# Redesigning a nanobody against a YCII-related protein

The target is a YCII-related domain-containing protein from Actinomycetes: MSVGIFIHWKFKVVSDDELFKHADLLTEALLEQERCTPEVKDSAVSADRGGAVVEIELSVEAASEDEALAVGQSAVRAALHASGWGTPQWPTHNEMRSLLPTDLETTPLGHP

The starting binder is a nanobody: QVQLQESGGGLVQAGGSLRLSCAASGRTLSRLFIGWFRQAPGTEREFVAAIRWRSGRTYYADSVKGRFTISIDKAKNTVYLQMNSLKPEDTAVYYCAASRVNSYYGGYDYWGQGTQVTVSS

Structure prediction before any mutation:
């Protein structure tokens, strides 16, 4: 049996003037993760310049919630790195290492 | 390219209801947020609500939670904003907008022309 897990992350960010540029790069990086890892679906990025926050959402199809979370965290970590998080161009807080989601929603998937 | 056309604005008494429509056309709608922003005279444009086309997940400004509902009819390529319990403070021009990133501060890529909503006391 597999499950669909919706996962949401919220990150404090340090760059206000470049926030939307970096959010767009992150969006492209997440789309690449969907192509490379078919279990990862429906990625989306939200950005709040006033609060200096970026939010990432995606769904993962996997055999268990724990597996889905591991796959999702791996995809988000890869996308953050590909978009330049943690480099001199886009310094990050330590939040990247933890990758603690702010919300998880599990939906059992019927096998067609 | 994405084109957006709002409709349904008008004058309504406080406590009343109004439903705005945003007809969308273009390629790749499934990857977009479609949402509503509003701007009253002398203020900055503010986020009201958005919906992720593919998933149907919704997002609301705190000032409208519980009163406004955003929804989508994918067959008609139309997004609706149902506005209940309207207050004079809701008076504004409402803009439909679309973007790949849900930018709460008006960084959306595509914009409609706007529709006026006026709430009288």
């Amino acid at each position: 049996m597999s499950v669909g897990i919706f996962i949401h992350w919220k990150f404090k960010v340090v760059s206000d003037d470049e926030l939307f540029k970096h959010a767009d790069l992150l969006t492209e990086a997440l789309l690449e993760q969907e192509r490379c890892t078919p279990e990862v679906k429906d990625s989306a990025v939200s950005a709040d310049r006033g609060g200096a926050v970026v939010e990432i959402e995606l769904s993962v199809e996997a055999a268990s919630e724990d597996e889905a979370l591991a796959v999702g965290q791996s995809a988000v970590r890869a996308a953050l790195h590909a978009s330049g998080w943690g480099t001199p161009q886009w310094p990050t807080h330590n939040e990247m290492r933890s990758l603690l989601p702010t919300d998880l929603e599990t939906t059992p998937l019927g096998h067609p | 390219q994405v084109q957006l056309q709002e409709s349904g604005g008008g004058l309504v008494q406080a406590g009343g209801s109004l439903r705005l429509s945003c007809a969308a056309s273009g390629r790749t709608l499934s990857r977009l947020f479609i949402g509503w922003f509003r701007q009253a005279p002398g203020t900055e444009r503010e986020f009201v609500a958005a919906i992720r086309w593919r998933s149907g997940r919704t997002y609301y400004a705190d000032s409208v939670k519980g009163r406004f509902t955003i929804s989508i009819d994918k067959a008609k390529n139309t997004v609706y904003l149902q506005m209940n319990s309207l207050k004079p403070e809701d008076t504004a021009v409402y803009y439909c907008a679309a973007s790949r990133v849900n930018s709460y501060y008006g960084g959306y890529d595509y914009w409609g022309q706007g529709t006026q909503v006026t709430v009288s006391s």

The target's site includes a helical stretch from Phe20 to Glu34, a loop bearing Asp42 and Ser43, a strand from Ala44 to Asp48, and Phe6, Glu55, Glu57 and Glu105 on other strands. It mixes many acidic side chains with small hydrophobic patches, and the binder meets it with all three CDR loops. Residues are numbered sequentially along each chain, without an antibody numbering scheme.

All structures and binding effects described here are computed, and none has been measured. Each variant is made from, and compared with, the best design so far, called the template. Mutations are always in the binder.

## Variant 1

In this model, lysine in place of Arg100 and phenylalanine in place of Tyr104 appear to weaken binding. In the template's CDR3, Arg100 forms salt bridges with the target's Asp24 and Glu28, and Tyr104 hydrogen-bonds to its Glu55. Lysine keeps the charge but lacks arginine's forked tip, while phenylalanine lacks the hydroxyl. Either loss may matter, but the variant cannot be placed reliably on the target.

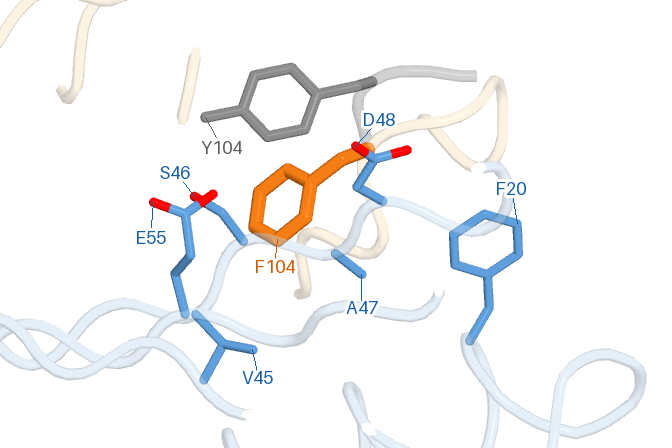
Phenylalanine in place of Tyr104, overlaid on the template's pose near target Ser46, Asp48 and Glu55, with the old side chain gray, the new one orange and target residues blue. Only one of the repeated predictions is pictured each time, with dashes for its possible hydrogen bonds; the text goes by what most predictions agree on, which may be fewer bonds.

## Variant 2

With histidine in place of Phe33 and isoleucine in place of Arg57, the binder is predicted to bind much less strongly. Phe33, in CDR1, covers the target's Ala44. Arg57, in CDR2, lies against target Phe6 and pairs with Glu105. The new position of the binder is uncertain, but a more polar ring and a lost charge are both plausible costs.

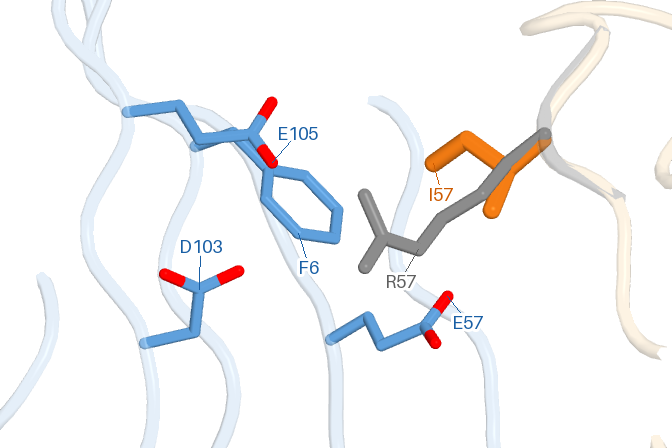
Isoleucine in place of Arg57, overlaid on the template's pose near target Phe6 and Glu105.

## Variant 3

Alanine in place of Arg52 and serine in place of Val101 are, by prediction, strongly unfavorable. Arg52, in CDR2, hydrogen-bonds to the target's Ser43 backbone and touches Ala44, while Val101 sits between target Ala23 and Val45. No dependable complex emerges, perhaps because the smaller side chains leave these surfaces uncovered.

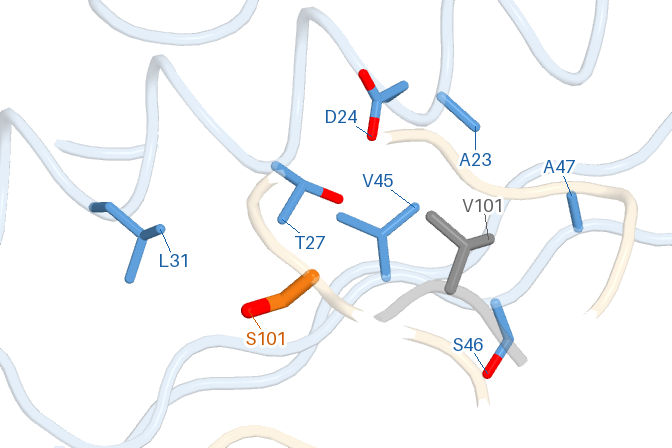
Serine in place of Val101, overlaid on the template's pose near target Ala23 and Val45.

## Variant 4

Asparagine in place of Arg57 and glutamine in place of Tyr105 are expected to lower affinity sharply. Neutral asparagine cannot reproduce the salt bridge to target Glu105. Glutamine removes a CDR3 ring that touches target Asp48 and Gly50 and hydrogen-bonds to the former. With the arrangement unresolved, the two effects cannot be separated.

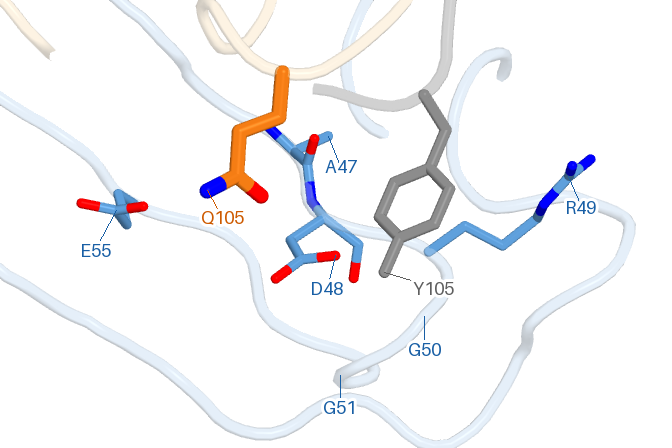
Glutamine in place of Tyr105, overlaid on the template's pose near target Asp48 and Gly50.

## Variant 5

Serine in place of Phe33 and leucine in place of Tyr105 appear to leave the modelled binder far worse at binding. Serine offers little hydrophobic cover for target Ala44, and leucine's side chain cannot hydrogen-bond to Asp48. These are possible explanations only, since the model finds no convincing fit.

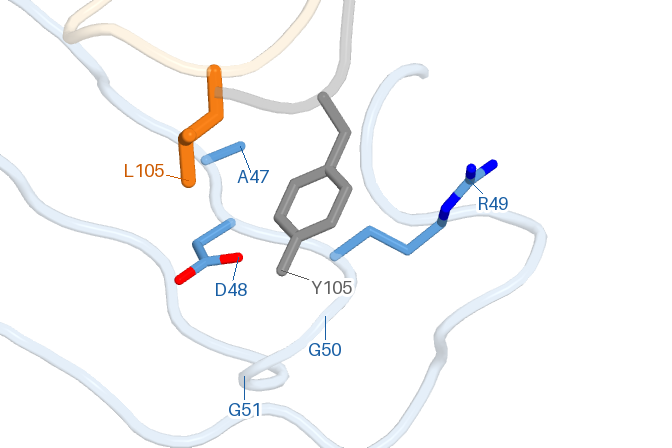
Leucine in place of Tyr105, overlaid on the template's pose near target Asp48 and Gly50.

## Variant 6

If glycine stands in place of Tyr59 and valine in place of Tyr104, predicted binding becomes much weaker. Tyr59, in CDR2, rests against and hydrogen-bonds to target Glu57. Tyr104 lies along the target's strand from Ser46 to Asp48 and reaches Glu55. Losing both rings and both hydroxyls may be why no clear binding mode remains.

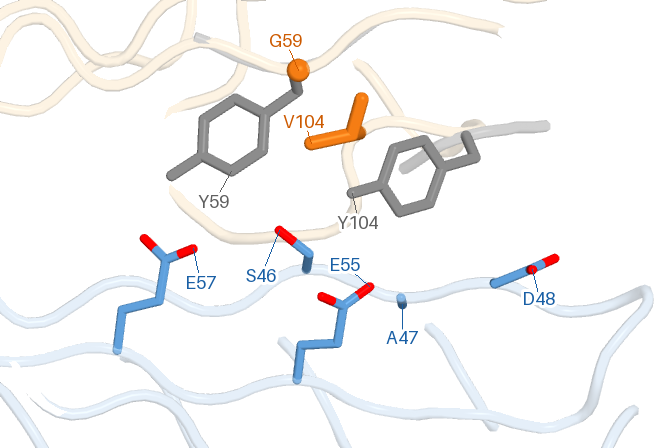
Glycine in place of Tyr59 and valine in place of Tyr104, overlaid on the template's pose near target Asp48, Glu55 and Glu57.

## Variant 7

For histidine in place of Arg57 and asparagine in place of Arg100, the computed effect is highly unfavorable. The arginines pair with target Glu105, Asp24 and Glu28. Both replacements are shorter, and histidine is mostly uncharged at neutral pH. The docking is unreliable, but the result suggests that this acidic surface rewards positive charge at one or both positions.

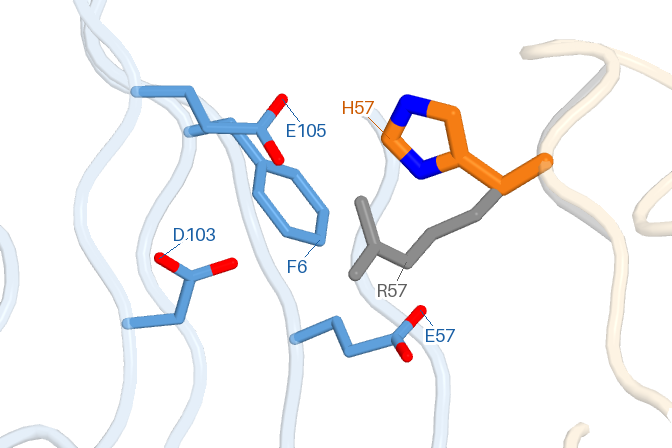
Histidine in place of Arg57, overlaid on the template's pose near target Phe6 and Glu105.

## Variant 8

Phenylalanine in place of Arg100 and methionine in place of Asn102 are expected to reduce affinity greatly. Asn102, in CDR3, makes backbone hydrogen bonds with target Val45 and Ala47 and also hydrogen-bonds to Ser46. The new contacts are uncertain, but hydrophobic side chains seem poor substitutes for that bond to Ser46 and for Arg100's salt bridges.

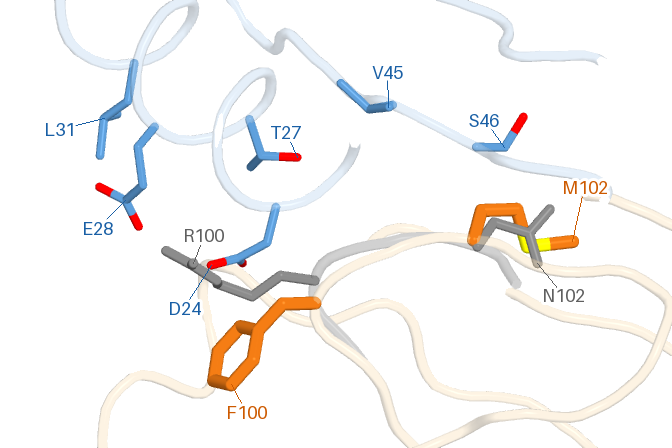
Phenylalanine in place of Arg100 and methionine in place of Asn102, with target Asp24, Glu28, Val45 and Ser46.

## Variant 9

In the model, lysine in place of Arg52 and glycine in place of Tyr59 appear to impair binding severely. Lysine retains the charge near target Ser43 and Ala44 but lacks arginine's flat end, and glycine has no side chain to meet Glu57. No trustworthy pose results. Gly59 also occurs in variant 6, which casts suspicion on it without isolating it.

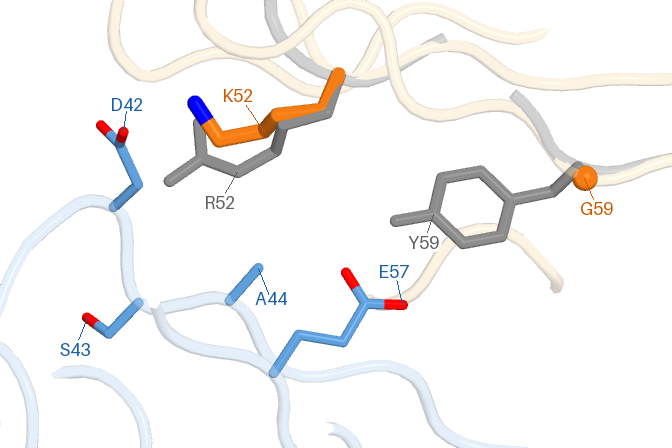
Lysine in place of Arg52 and glycine in place of Tyr59, overlaid on the template's pose near target Ser43, Ala44 and Glu57.

## Variant 10

Given glutamine in place of Arg57 and arginine in place of Tyr59, the binder is predicted to hold the target far less tightly. CDR2 keeps its net charge but trades away the salt bridge to target Glu105 and the ring against Glu57. Although the complex is poorly defined, this suggests that where a charge sits matters as well as the total.

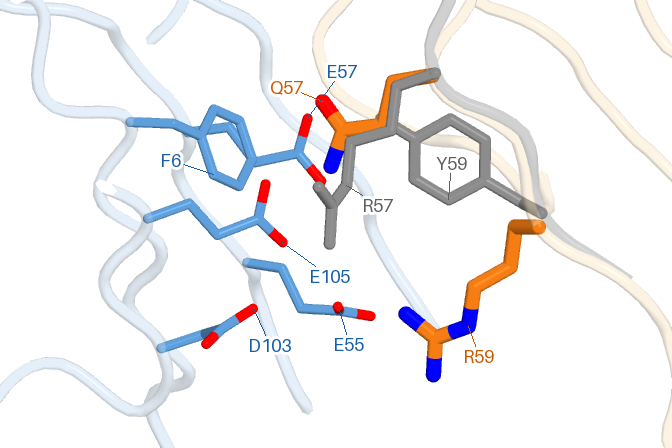
Glutamine in place of Arg57 and arginine in place of Tyr59, overlaid on the template's pose near target Phe6, Glu57 and Glu105.

## Variant 11

Tyrosine in place of Val101 and histidine in place of Asn102 have an unfavorable predicted effect. Both put rings where compact side chains meet the target, at Ala23 and Val45 for the first and Ser46 for the second. Crowding is a reasonable inference, though no firm placement is available to show it.

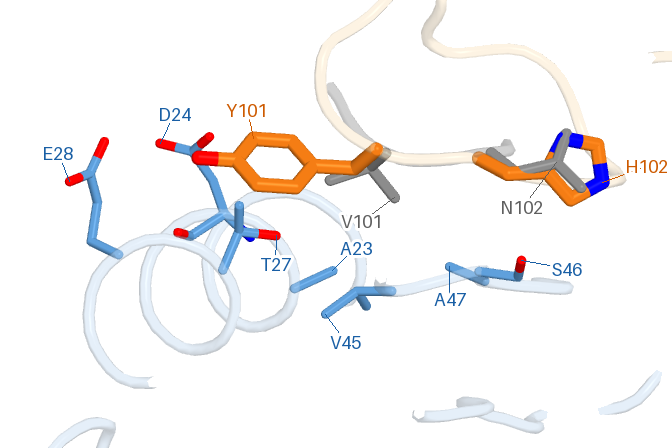
Tyrosine in place of Val101 and histidine in place of Asn102, overlaid on the template's pose near target Ala23, Val45 and Ser46.

## Variant 12

Phenylalanine in place of Arg52 and alanine in place of Ser103 are expected to raise affinity. Phe52 gives up the hydrogen bond to the target's Ser43 backbone and instead lies against Ser43 and Ala44. Ala103, in CDR3, touches target Phe20 as serine did. The binder's Arg31 also gains contact with target Leu31, and its Phe33 with Val45. Better hydrophobic packing may explain the gain, though neither mutation is tested alone. This variant becomes the template.

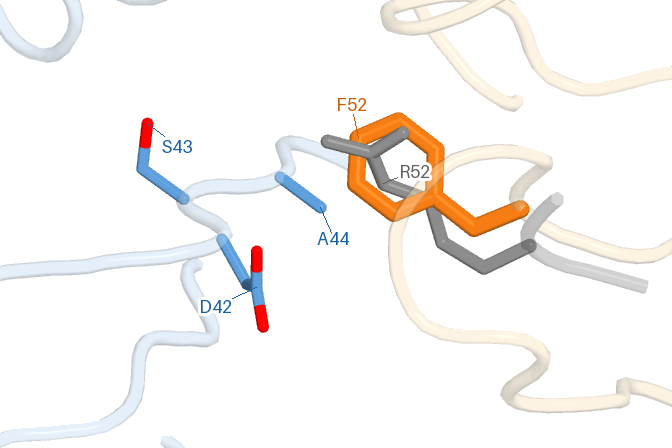
Phenylalanine in place of Arg52, with target Asp42, Ser43 and Ala44.

## Variant 13

Tryptophan in place of Phe33 and glutamine in place of Asn102 appear to make modelled binding far worse. Phe33 now covers target Ala44 and Val45, and Asn102 bonds to the same strand. Each replacement keeps the chemical character but adds size. The binder's orientation becomes doubtful, possibly because there is little spare room along this strand.

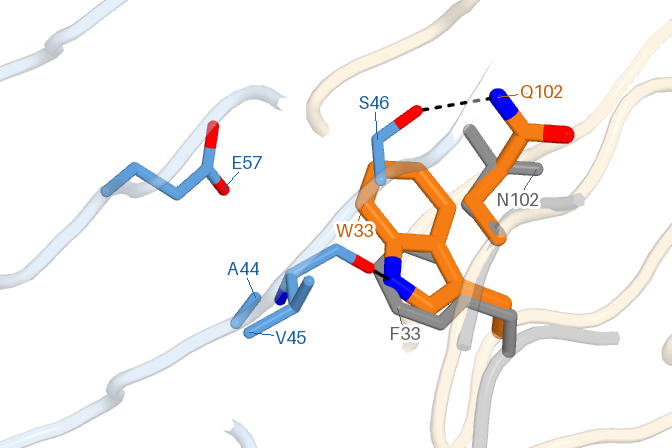
Tryptophan in place of Phe33 and glutamine in place of Asn102, with target Ala44, Val45 and Ser46.

## Variant 14

With isoleucine in place of Val101 and threonine in place of Ala103, the binder is predicted to bind more strongly. Ile101 keeps valine's contacts with target Ala23 and Val45 and adds Asp24 and Ser46, while Thr103 stays against Phe20. The binder's Tyr104 regains a hydrogen bond to target Glu55, which had lapsed in the template, but loses its backbone bond to Ala47. Isoleucine's extra carbon may fill the gap between helix and strand, though threonine could also contribute. Both mutations are carried forward.

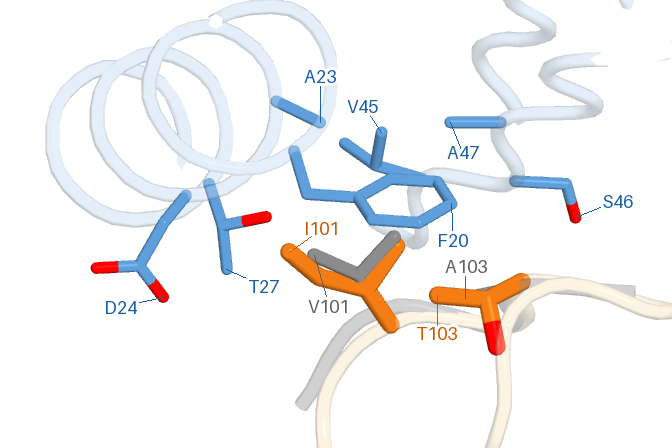
Isoleucine in place of Val101 and threonine in place of Ala103, with target Phe20, Ala23, Asp24, Val45 and Ser46.

## Variant 15

Alanine in place of Phe33 and proline in place of Ser55 are computed to be very unfavorable. Alanine removes the ring over target Ala44 and Val45. Ser55 only grazes target Asp42, but proline restricts the backbone and could distort CDR2. The model settles on no reliable complex, so either may be responsible.

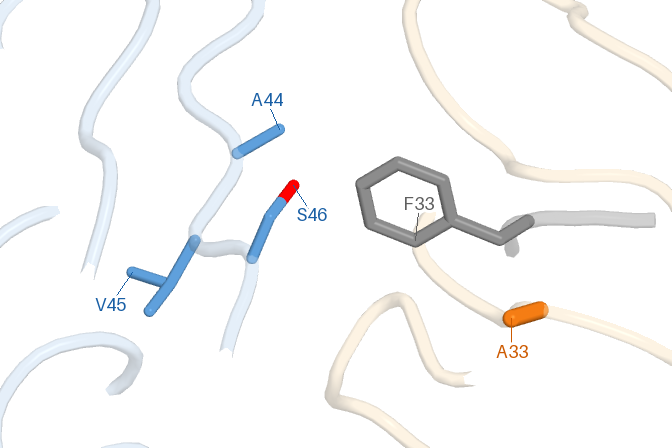
Alanine in place of Phe33, with target Ala44, Val45 and Ser46.

## Variant 16

Phenylalanine in place of Ile101 and serine in place of Tyr104 are expected to cut affinity steeply. A ring may overfill the space between target Ala23 and Val45, as proposed for variant 11. Serine is probably too short to cover target Asp48 or reach Glu55. The resulting geometry is too uncertain to confirm either idea.

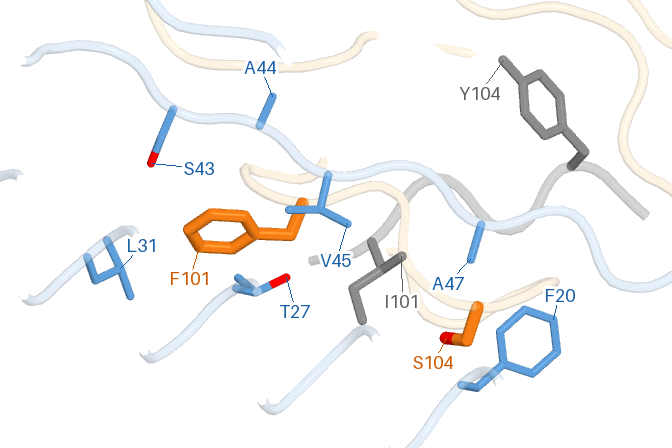
Phenylalanine in place of Ile101 and serine in place of Tyr104, with target Phe20, Thr27, Val45 and Ala47.

## Variant 17

In this model, histidine in place of Asn102 and serine in place of Thr103 appear to weaken binding greatly. His102 keeps the backbone bonds to target Val45 and Ala47 and still touches Ser46, but no longer hydrogen-bonds to it. Ser103 still meets target Phe20. Elsewhere, binder Phe33, Phe52 and Arg100 lose contact with target Val45, Ser43 and Thr27, respectively. Since the starting design accommodates Ser103, histidine is the likelier cause of this loosening.

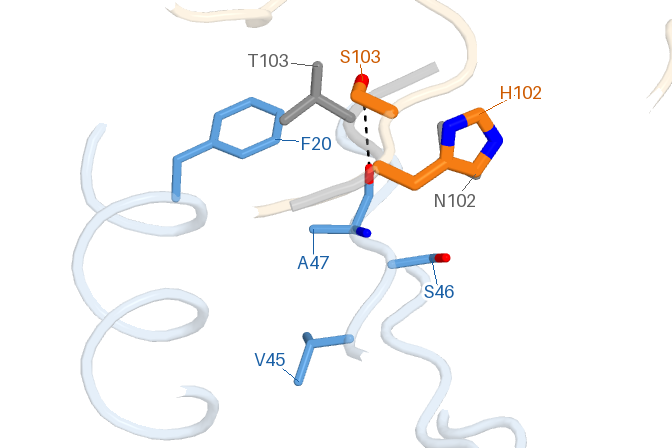
Histidine in place of Asn102 and serine in place of Thr103, with target Phe20, Val45, Ser46 and Ala47.

## Variant 18

If the binder carries valine in place of Thr103 and tryptophan in place of Tyr104, its predicted binding is much weaker. Val103 still touches target Phe20. Trp104 restores the backbone bond to target Ala47 and stays against Asp48, but loses the Ser46 contact and the hydrogen bond to Glu55. Binder Arg100 also loses its packing against target Thr27 and Glu28. The recovered bond apparently does not offset these losses.

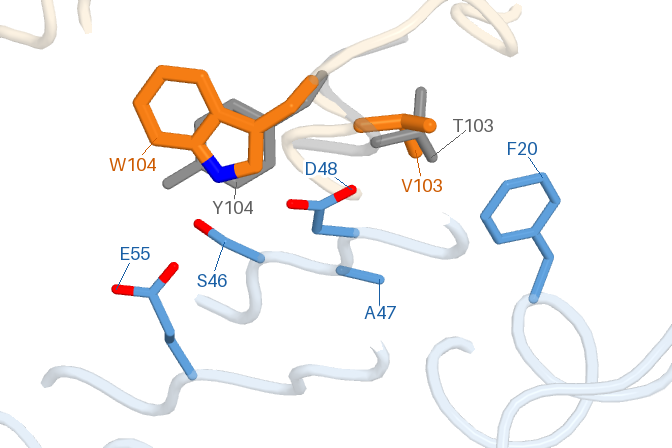
Valine in place of Thr103 and tryptophan in place of Tyr104, with target Phe20, Ser46, Asp48 and Glu55.

## Variant 19

Serine in place of Arg54 and serine in place of Tyr105 have a favorable predicted effect. Arg54, in CDR2, forms a salt bridge with target Asp42, which Ser54 merely brushes. Tyr105 has no consistent target contact in this template, and Ser105 only skims target Phe20. These contacts do not explain the gain, although they suggest that the salt bridge is dispensable here. Both mutations are kept.

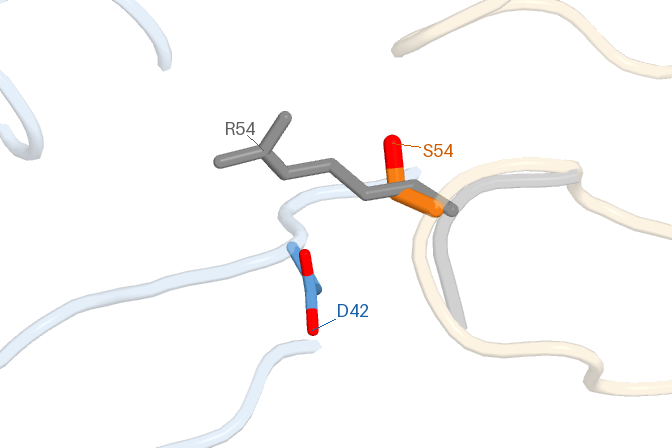
Serine in place of Arg54, with target Asp42.

## The best design

Variant 19 is the best design overall and is predicted to bind far better than the start, with a confidently modelled interface. It carries five changes: Phe52, Ser54, Ile101, Thr103 and Ser105.

Its sequence is: QVQLQESGGGLVQAGGSLRLSCAASGRTLSRLFIGWFRQAPGTEREFVAAIFWSSGRTYYADSVKGRFTISIDKAKNTVYLQMNSLKPEDTAVYYCAASRINTYSGGYDYWGQGTQVTVSS

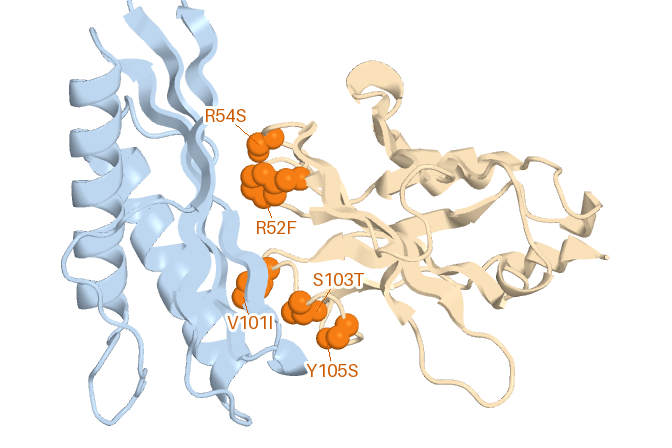
The final complex, with the target pale blue, the binder pale orange and the side chains that differ from the start as orange spheres.

## What this target wants from a binder

Because the mutations come in pairs, preferences at single positions remain inferences. The predictions favor a CDR3 that hugs the target's strand, with Asn102 bonding to the backbone of Val45 and Ala47 and to Ser46. Beside it, they favor aliphatic Ile101 between target Ala23 and Val45, a small residue such as Thr103 against Phe20, and Tyr104 reaching Glu55.

In the other loops, they favor phenylalanine at binder positions 33 and 52 over the target's Ala44 region, and Tyr59 against Glu57. Positive charge appears useful at particular places: Arg100 facing target Asp24 and Glu28, and Arg57 facing Glu105. Arg31, never mutated, also pairs with target Glu34 in the final model. Binder positions 54 and 105 can be small and neutral.

The predictions argue against rings at binder position 101, larger side chains at 102, and replacing Phe33, Arg57, Tyr59, Arg100 or Tyr104. Every variant that does so, even conservatively, has lower predicted affinity than its template.